Interface mutations in a minibinder designed against Arthrobacter SdhE

The binder covers a mostly helical surface of the FAD assembly factor SdhE from Arthrobacter. One helix presents aromatic and aliphatic side chains and runs into a loop of small residues with accessible backbone groups. A neighbouring helix presents leucines among acidic side chains.

Target sequence: MEASHLDKQRKLTWLAIRTADLNLQDVWVRYFSLAGSVDEYELDAYLHGLIVLPPLECDLIAEAVNELIDEIPPLPRAPYRADLST

Starting binder, 92 residues: DAVAILRELIADAAERSQRIRAANGEPRFSLDPDRLSVEPVDPRPDGRRRLRVRSGSGSTAFFELDGLLRAAAGRGHSLTPEELRAAVAALQ

This is the structural model for those sequences.
């Protein structure tokens, strides 16, 4: 049960990274700033499904990805005409 | 100063990771900066240098020096490797 959740976590983390167009080096630096102990090669291998990491490290990687996603500026929104008269 | 920056980075890592570490059954990092100890450890086989940080609760974490410099720069701090090493020595 937990092993299948960890692999699903990996796949969805990778999807989040690719969808948000995040740089793996930036992800690793952010993860490292959370006191993560996995090196950049191991992070890359984990995301590609080549190795398994302890659950703590997987969660720290996910937090790093989410912190980076939260820092992406919101896309500009189209104004209604009324917004331009104020 | 470099000592304050290093304490800030360690405290921030502890605070931001605390919820996740607790959910994984890990001990809580102490947030008391006067109870932290920092020491260099042997480099990784590829030559990358690391620090061991011990909390007042006995928890440990490892930080890579190059990662700390990049994290400081990402927060807008200008910190040289020499300043970081001096800050580590001051905290030992």
């Amino acid at each position: 049960m937990e092993a299948s959740h960890l692999d699903k976590q990996r796949k969805l983390t990778w999807l989040a990274i690719r969808t948000a167009d995040l740089n793996l080096q930036d992800v690793w630096v952010r993860y490292f700033s959370l006191a993560g102990s996995v090196d950049e090669y191991e992070l890359d291998a984990y995301l590609h499904g080549l190795i398994v990491l302890p659950p703590l490290e997987c969660d720290l990687i996910a937090e790093a990805v989410n912190e980076l996603i939260d820092e992406i500026p919101p896309l500009p929104r189209a104004p209604y005409r009324a917004d331009l008269s104020t | 100063d470099a000592v304050a920056i290093l304490r800030e980075l360690i405290a921030d890592a502890a605070e931001r990771s605390q919820r996740i570490r607790a959910a994984n059954g890990e001990p809580r990092f102490s947030l008391d900066p006067d109870r932290l100890s920092v020491e260099p450890v042997d480099p990784r086989p590829d030559g990358r240098r690391r620090l061991r940080v011990r909390s007042g609760s006995g928890s440990t974490a490892f930080f890579e020096l190059d990662g700390l410099l990049r994290a400081a720069a990402g927060r807008g701090h200008s910190l040289t490797p020499e300043e970081l090493r001096a800050a580590v020595a001051a905290l030992q």

All structures and binding effects described here come from computation, and none has been measured.

In the starting model, the binder's first helix lies across target L34, L56 and L60 and the acidic target residues D59, E63 and E67. Binder loops and the second helix reach target W28, V29, F32, A35 and D39. Each variant is made from, and compared with, the working design, meaning the best design up to that point.

Variant 1 carries R16F in the first helix and R75Y in the second, and its predicted affinity is lower. Binder R16 hydrogen-bonds to target S33, rests against L34 and forms a salt bridge with E67, whereas binder R75 has no steady contact. Phenylalanine can supply neither polar interaction, a plausible cause, although the variant cannot be placed reliably on the target.

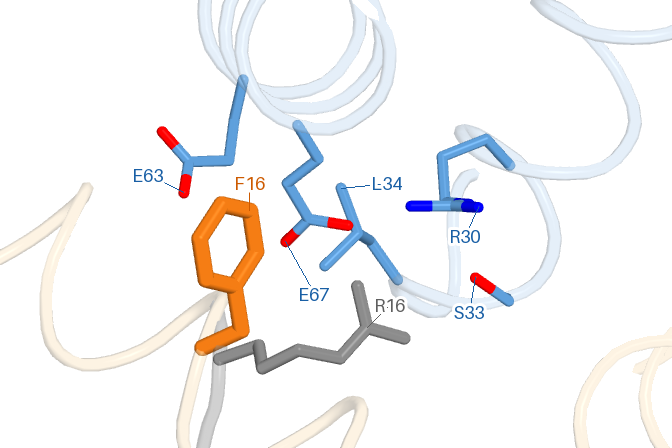
R16F overlaid on the earlier pose near target S33, L34 and E67, with the old side chain gray, the new one orange and target residues blue. Dashes in these pictures mark polar contacts in a single prediction; the text counts only contacts that most of the models share.

Variant 2 pairs R16F with the loop mutation F62N and ranks worse. Binder F62 only grazes target F32 and G36, and the new contacts are uncertain because no dependable pose emerges. The loss of binder R16, shared with variant 1, is the likelier explanation.

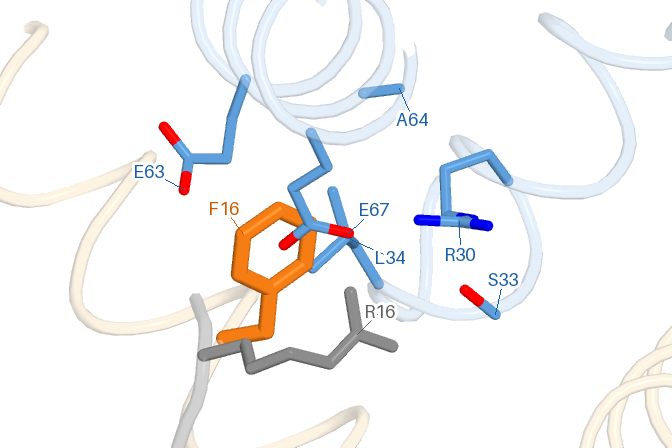
R16F superposed on the earlier pose, with target R30, S33, L34, E63, A64 and E67.

In variant 3, I20D and E64Y are predicted to destabilize the complex. Binder I20, in the first helix, lies against target D59, L60 and E63, and binder loop residue E64 against target W28 and F32. The variant's placement is unresolved, but aspartate would bring negative charge between two acids and remove nonpolar contact with the leucine. The tyrosine's effect cannot be separated.

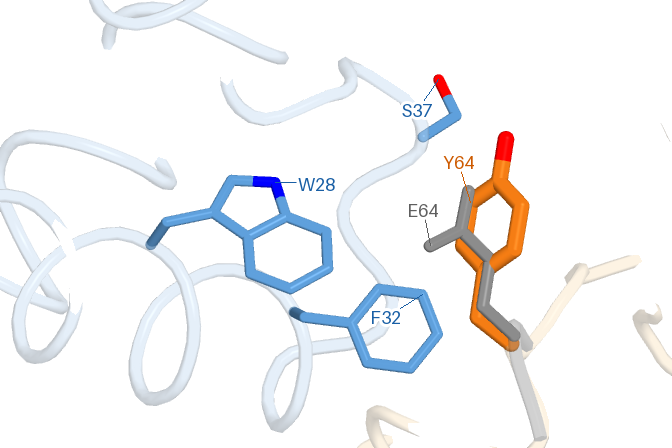
E64Y overlaid on the earlier pose beside target W28, F32 and S37.

Variant 4 changes adjacent loop residues with F63R and E64S, and predicted affinity increases. Binder position 63 trades contact with target A35 for packing against S37 and a hydrogen bond to its backbone. Binder S64 still touches target W28 but not F32, which now meets binder F62 and L68. A small, neutral residue at 64 may let these nonpolar neighbours approach, though either mutation could be responsible. Both are carried forward.

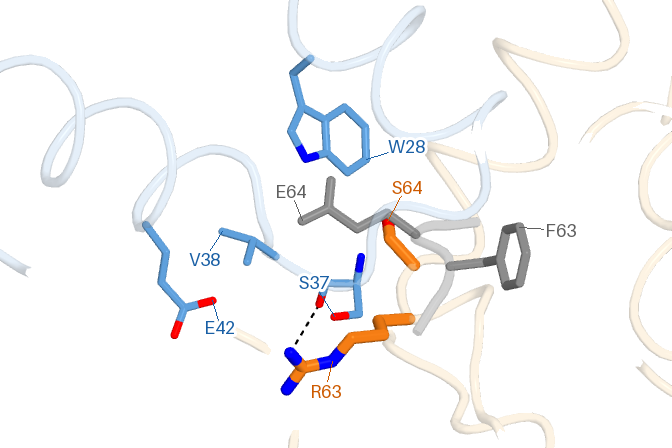
F63R and E64S near target W28, S37, V38 and E42, with the old binder overlaid on the new pose.

Variant 5, with E26M and R50L, ranks far worse. Binder E26, in the loop after the first helix, leans on target L56, and binder R50, in the second strand, forms a salt bridge with target D39. Leucine cannot keep that charge pair, but without a trustworthy pose the loss cannot be assigned to either site.

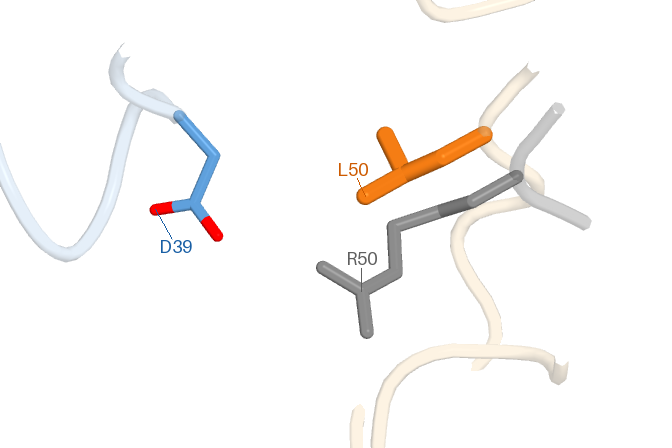
R50L superposed on the earlier pose next to target D39.

Variant 6 introduces D46N and L68F and is predicted to stabilize the complex. Binder loop position 46 has no steady contact before or after. In the second helix, binder F68 meets target F32 as the leucine did, while the salt bridge from binder R44 to target D39 disappears. Aromatic packing may help, but the contacts do not clearly explain the gain. Both mutations enter the working design.

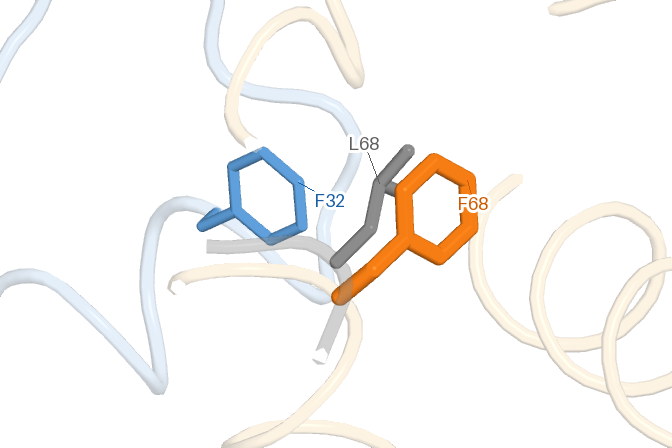
L68F beside target F32.

With E26P and R63V, variant 7 has much lower predicted affinity. In the working design, binder R63 now lies against target D39 and forms a salt bridge with it, and binder E26 still touches target L56. Valine removes the positive charge, and proline restricts the loop backbone. No reliable arrangement of the complex is available to show which matters.

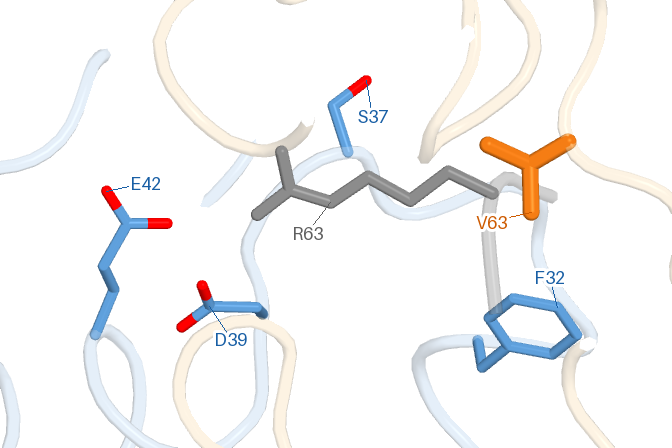
R63V overlaid on the earlier pose, with target F32, S37, D39 and E42.

Variant 8 combines E26G with R63V, and predicted affinity decreases sharply. Binder G26 loses the contact with target L56. Binder V63 meets target F32 instead of D39, and binder F62 comes away from target F32 and A35. Every variant that replaces binder E26 fares much worse, suggesting that the glutamate is useful, although it is never changed alone.

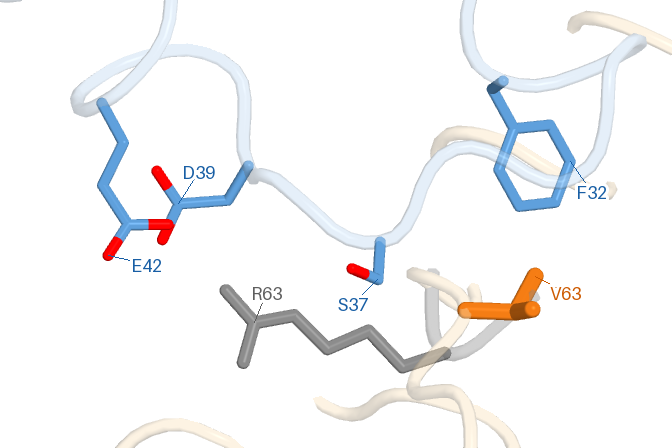
R63V among target F32, S37, D39 and E42.

Variant 9 carries I20K and R48Y and ranks much worse. Binder loop residue R48 has no persistent target partner, so the loss of binder I20 from target D59, L60 and E63 is the more likely cause. The new pose is uncertain. Lysine might seem suited to the nearby acids, yet this result and variant 3 suggest that the site prefers nonpolar packing to either charge.

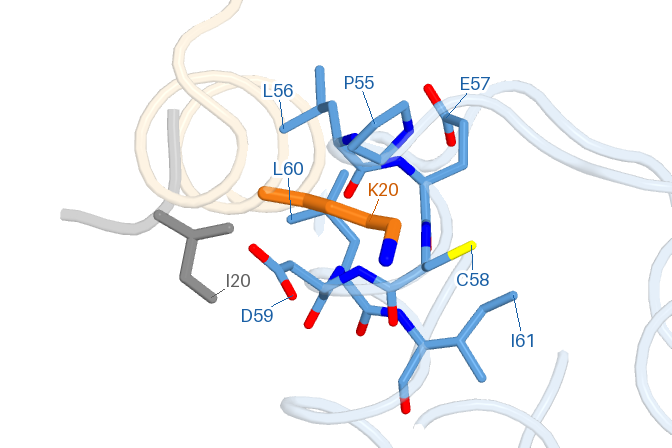
I20K superposed on the earlier pose along target residues P55 to I61.

Variant 10 makes the mutations S64T and G67A, and its predicted affinity is lower. Binder A67, in the second helix, packs against target W28, which the glycine only brushed. However, binder position 64 loses its own contact with that tryptophan, and binder F62 leaves target A35. The added methyl groups may shift a closely fitted segment.

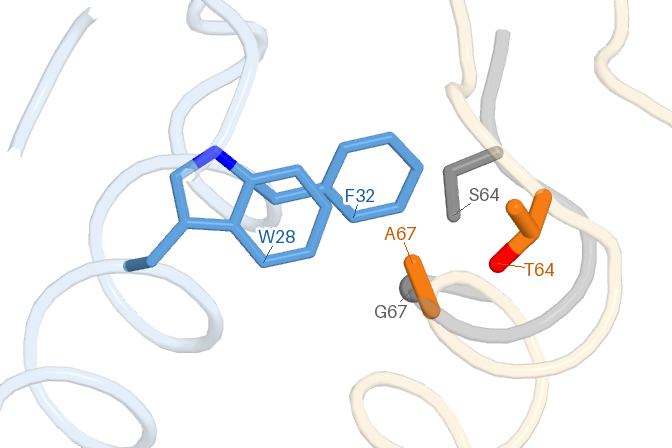
S64T and G67A beside target W28 and F32.

In variant 11, R16Y and A61K are predicted to destabilize the complex strongly. Binder R16, despite lying near the like charge of target R30, bonds to both the backbone and side chain of target S33 and pairs with E67. Tyrosine cannot reproduce that network, and lysine may fit poorly where binder loop residue A61 meets target A35. Both ideas are tentative because the variant has no well-defined pose.

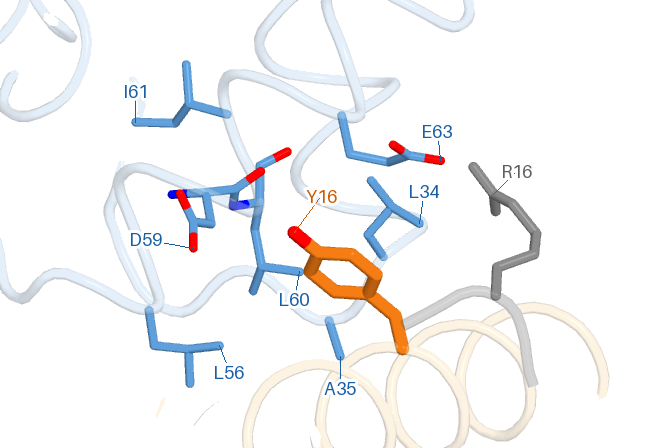
R16Y overlaid on the earlier pose, with target residues including L34, A35, L60 and E63.

Variant 12, carrying F29A and A61F, ranks worse. Both binder loop positions initially touch target A35. Binder F61 keeps that contact, A29 does not, and binder F62 loses target F32 and A35. A ring at 61 apparently does not make up for the one removed at 29, and it may displace its neighbour.

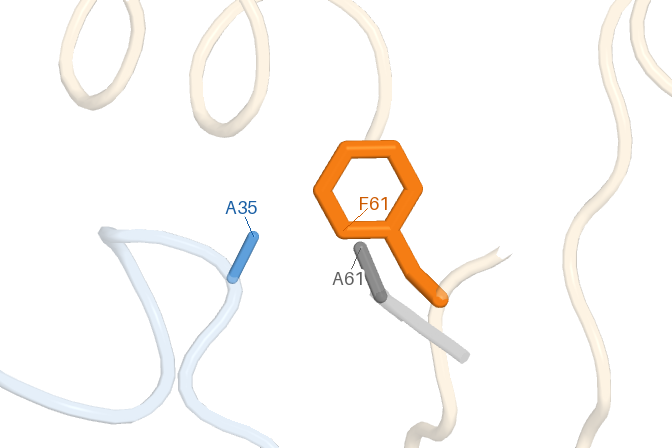
A61F at target A35, with the old binder overlaid on the new pose.

Variant 13 introduces R48M and F68D, and predicted affinity is far lower. Binder M48 gains contact with target W28, and binder R44 regains its salt bridge with target D39. Against this, binder D68 scarcely reaches target F32, and binder F62 loses target A35. Replacing a nonpolar partner of the target's aromatic ring with a carboxylate probably outweighs the gains.

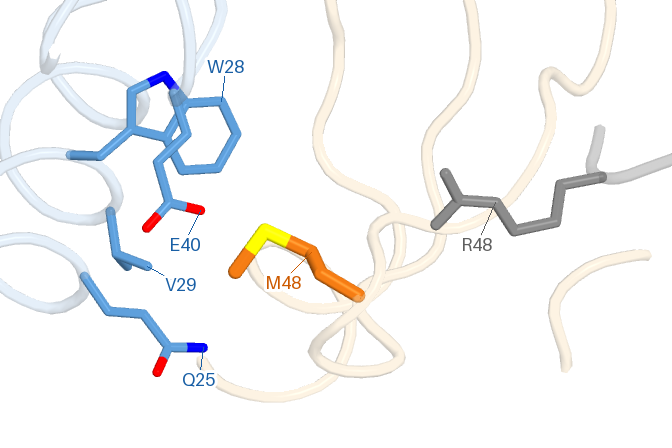
R48M near target Q25, W28, V29 and E40, with the old binder superposed on the new pose.

With A13T and S64L in variant 14, predicted affinity decreases greatly. In the first helix, binder T13 keeps the alanine's contacts with target L34 and A35 and adds a hydrogen bond to the backbone of target S33. Binder L64 meets target A35 instead of W28, and binder F62 loses target F32 and A35. The bulkier leucine may rearrange the loop at a cost the new bond cannot repay.

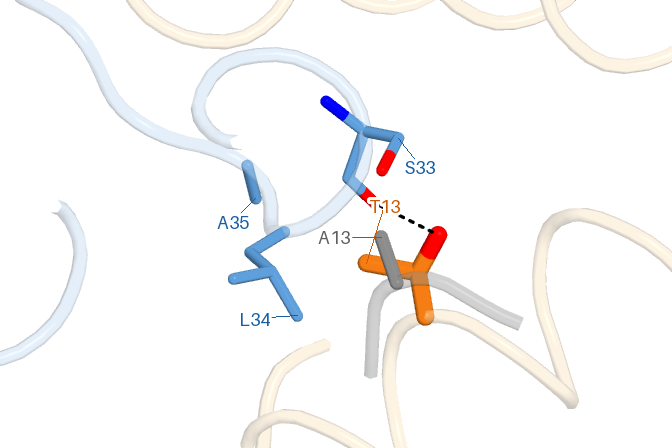
A13T beside target S33, L34 and A35.

Variant 15 combines N24L with S64A and ranks far worse. Binder N24, at the end of the first helix, touches target L56 and hydrogen-bonds to D59, while binder S64 touches target W28. Neither replacement side chain can form hydrogen bonds. Losing the bond to target D59 may contribute, but the model is too uncertain to give new contacts.

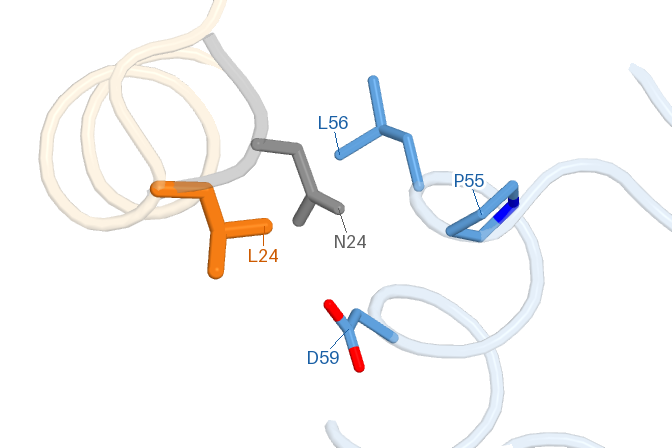
N24L near target P55, L56 and D59.

Variant 16 carries R63N and F68V, and its predicted affinity is much higher. Binder N63 gives up the salt bridge with target D39 and only skims target F32. Binder V68 retains packing against that ring, while binder F62 loses it. These contacts do not explain the improvement, although the smaller side chains may let the segment settle more easily. Both mutations join the working design.

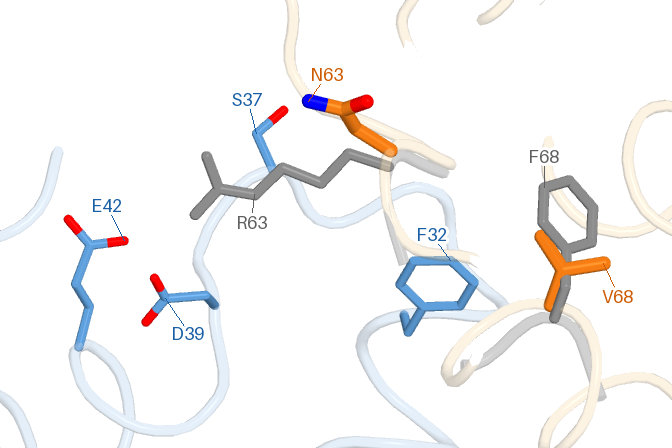
R63N and F68V with target F32, S37, D39 and E42.

In variant 17, R75E and V88F are predicted to destabilize the complex severely. These binder positions, in the second and third helices, have no steady target contact in either design. Nevertheless, binder A61 loses target A35, and binder S64 loses target F32, its partner in the working design. The effect appears indirect, perhaps arising from altered charge or packing within the binder.

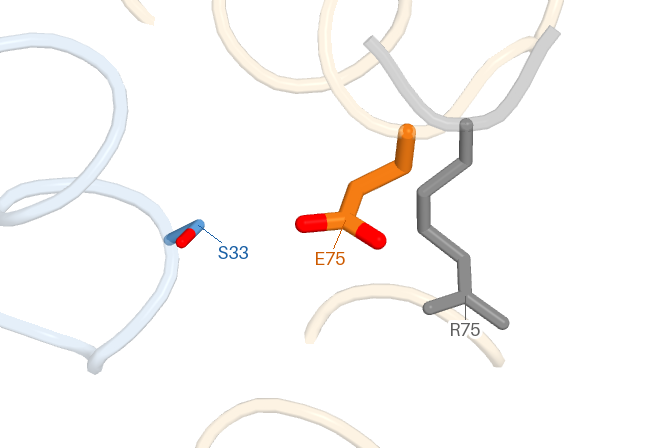
R75E shown with target S33.

Variant 18, with R19A and A61T, has far lower predicted affinity. Shortening binder R19 in the first helix removes its salt bridge with target E63. Binder T61 makes only glancing contact with target A35 and G36, and binder F29 loses target A35. New contacts from binder F62 to target F32 and from binder N63 to target S37 apparently do not compensate.

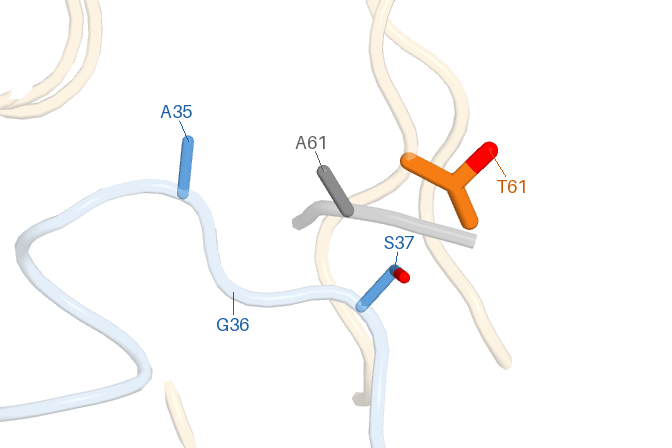
A61T beside target A35, G36 and S37.

Variant 19 introduces N24H and H77F and ranks much worse. Binder H24 preserves the contact with target L56 and the hydrogen bond to D59, and also reaches target P55. Binder loop position 77 has no steady contact either way. Elsewhere, binder S17 gains target L34 and binder F62 gains target F32. Nothing in these contacts accounts for the decline.

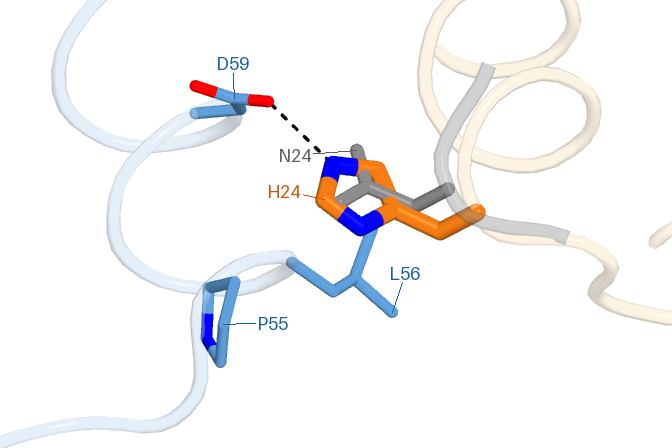
N24H alongside target P55, L56 and D59.

The best design overall is variant 16, which differs from the start by D46N, F63N, E64S and L68V. It ranks far better than the starting binder, and its interface is predicted with confidence.

Final sequence: DAVAILRELIADAAERSQRIRAANGEPRFSLDPDRLSVEPVDPRPNGRRRLRVRSGSGSTAFNSLDGVLRAAAGRGHSLTPEELRAAVAALQ

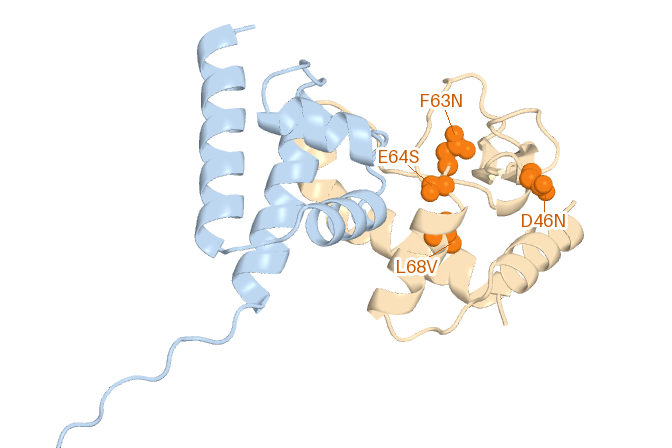
The whole final complex, with the target pale blue, the binder pale orange and side chains that differ from the start as orange spheres.

The predictions favor a binder whose first helix matches both the acids and the leucines of this surface. That means arginine at binder position 16 for target S33 and E67, arginine at 19 for target E63, nonpolar isoleucine at 20 over target L60, and asparagine at 24 for target D59. Binder A13 and R21 cover target L34 and A35, the arginine through hydrogen bonds to their backbone, and binder E26 rests on target L56. Because all mutations come in pairs, these preferences are inferences.

Around target F32 and the loop that follows, the predictions favor compact, uncharged binder residues: alanine at 61, asparagine at 63, serine at 64 and nonpolar valine at 68. Binder F29 and F62 pack against target A35, binder T60 bonds to the backbone of target S37, and binder R70 rests on target V29. A salt bridge to target D39 appears dispensable. The predictions disfavor variants with an aromatic residue at binder position 16, a charge at 20, an acid at 68, added bulk at 61, or a replacement for N24, E26 or S64. An extra contact is not in itself a reason to keep a mutation, since several variants gain contacts while their predicted affinity falls.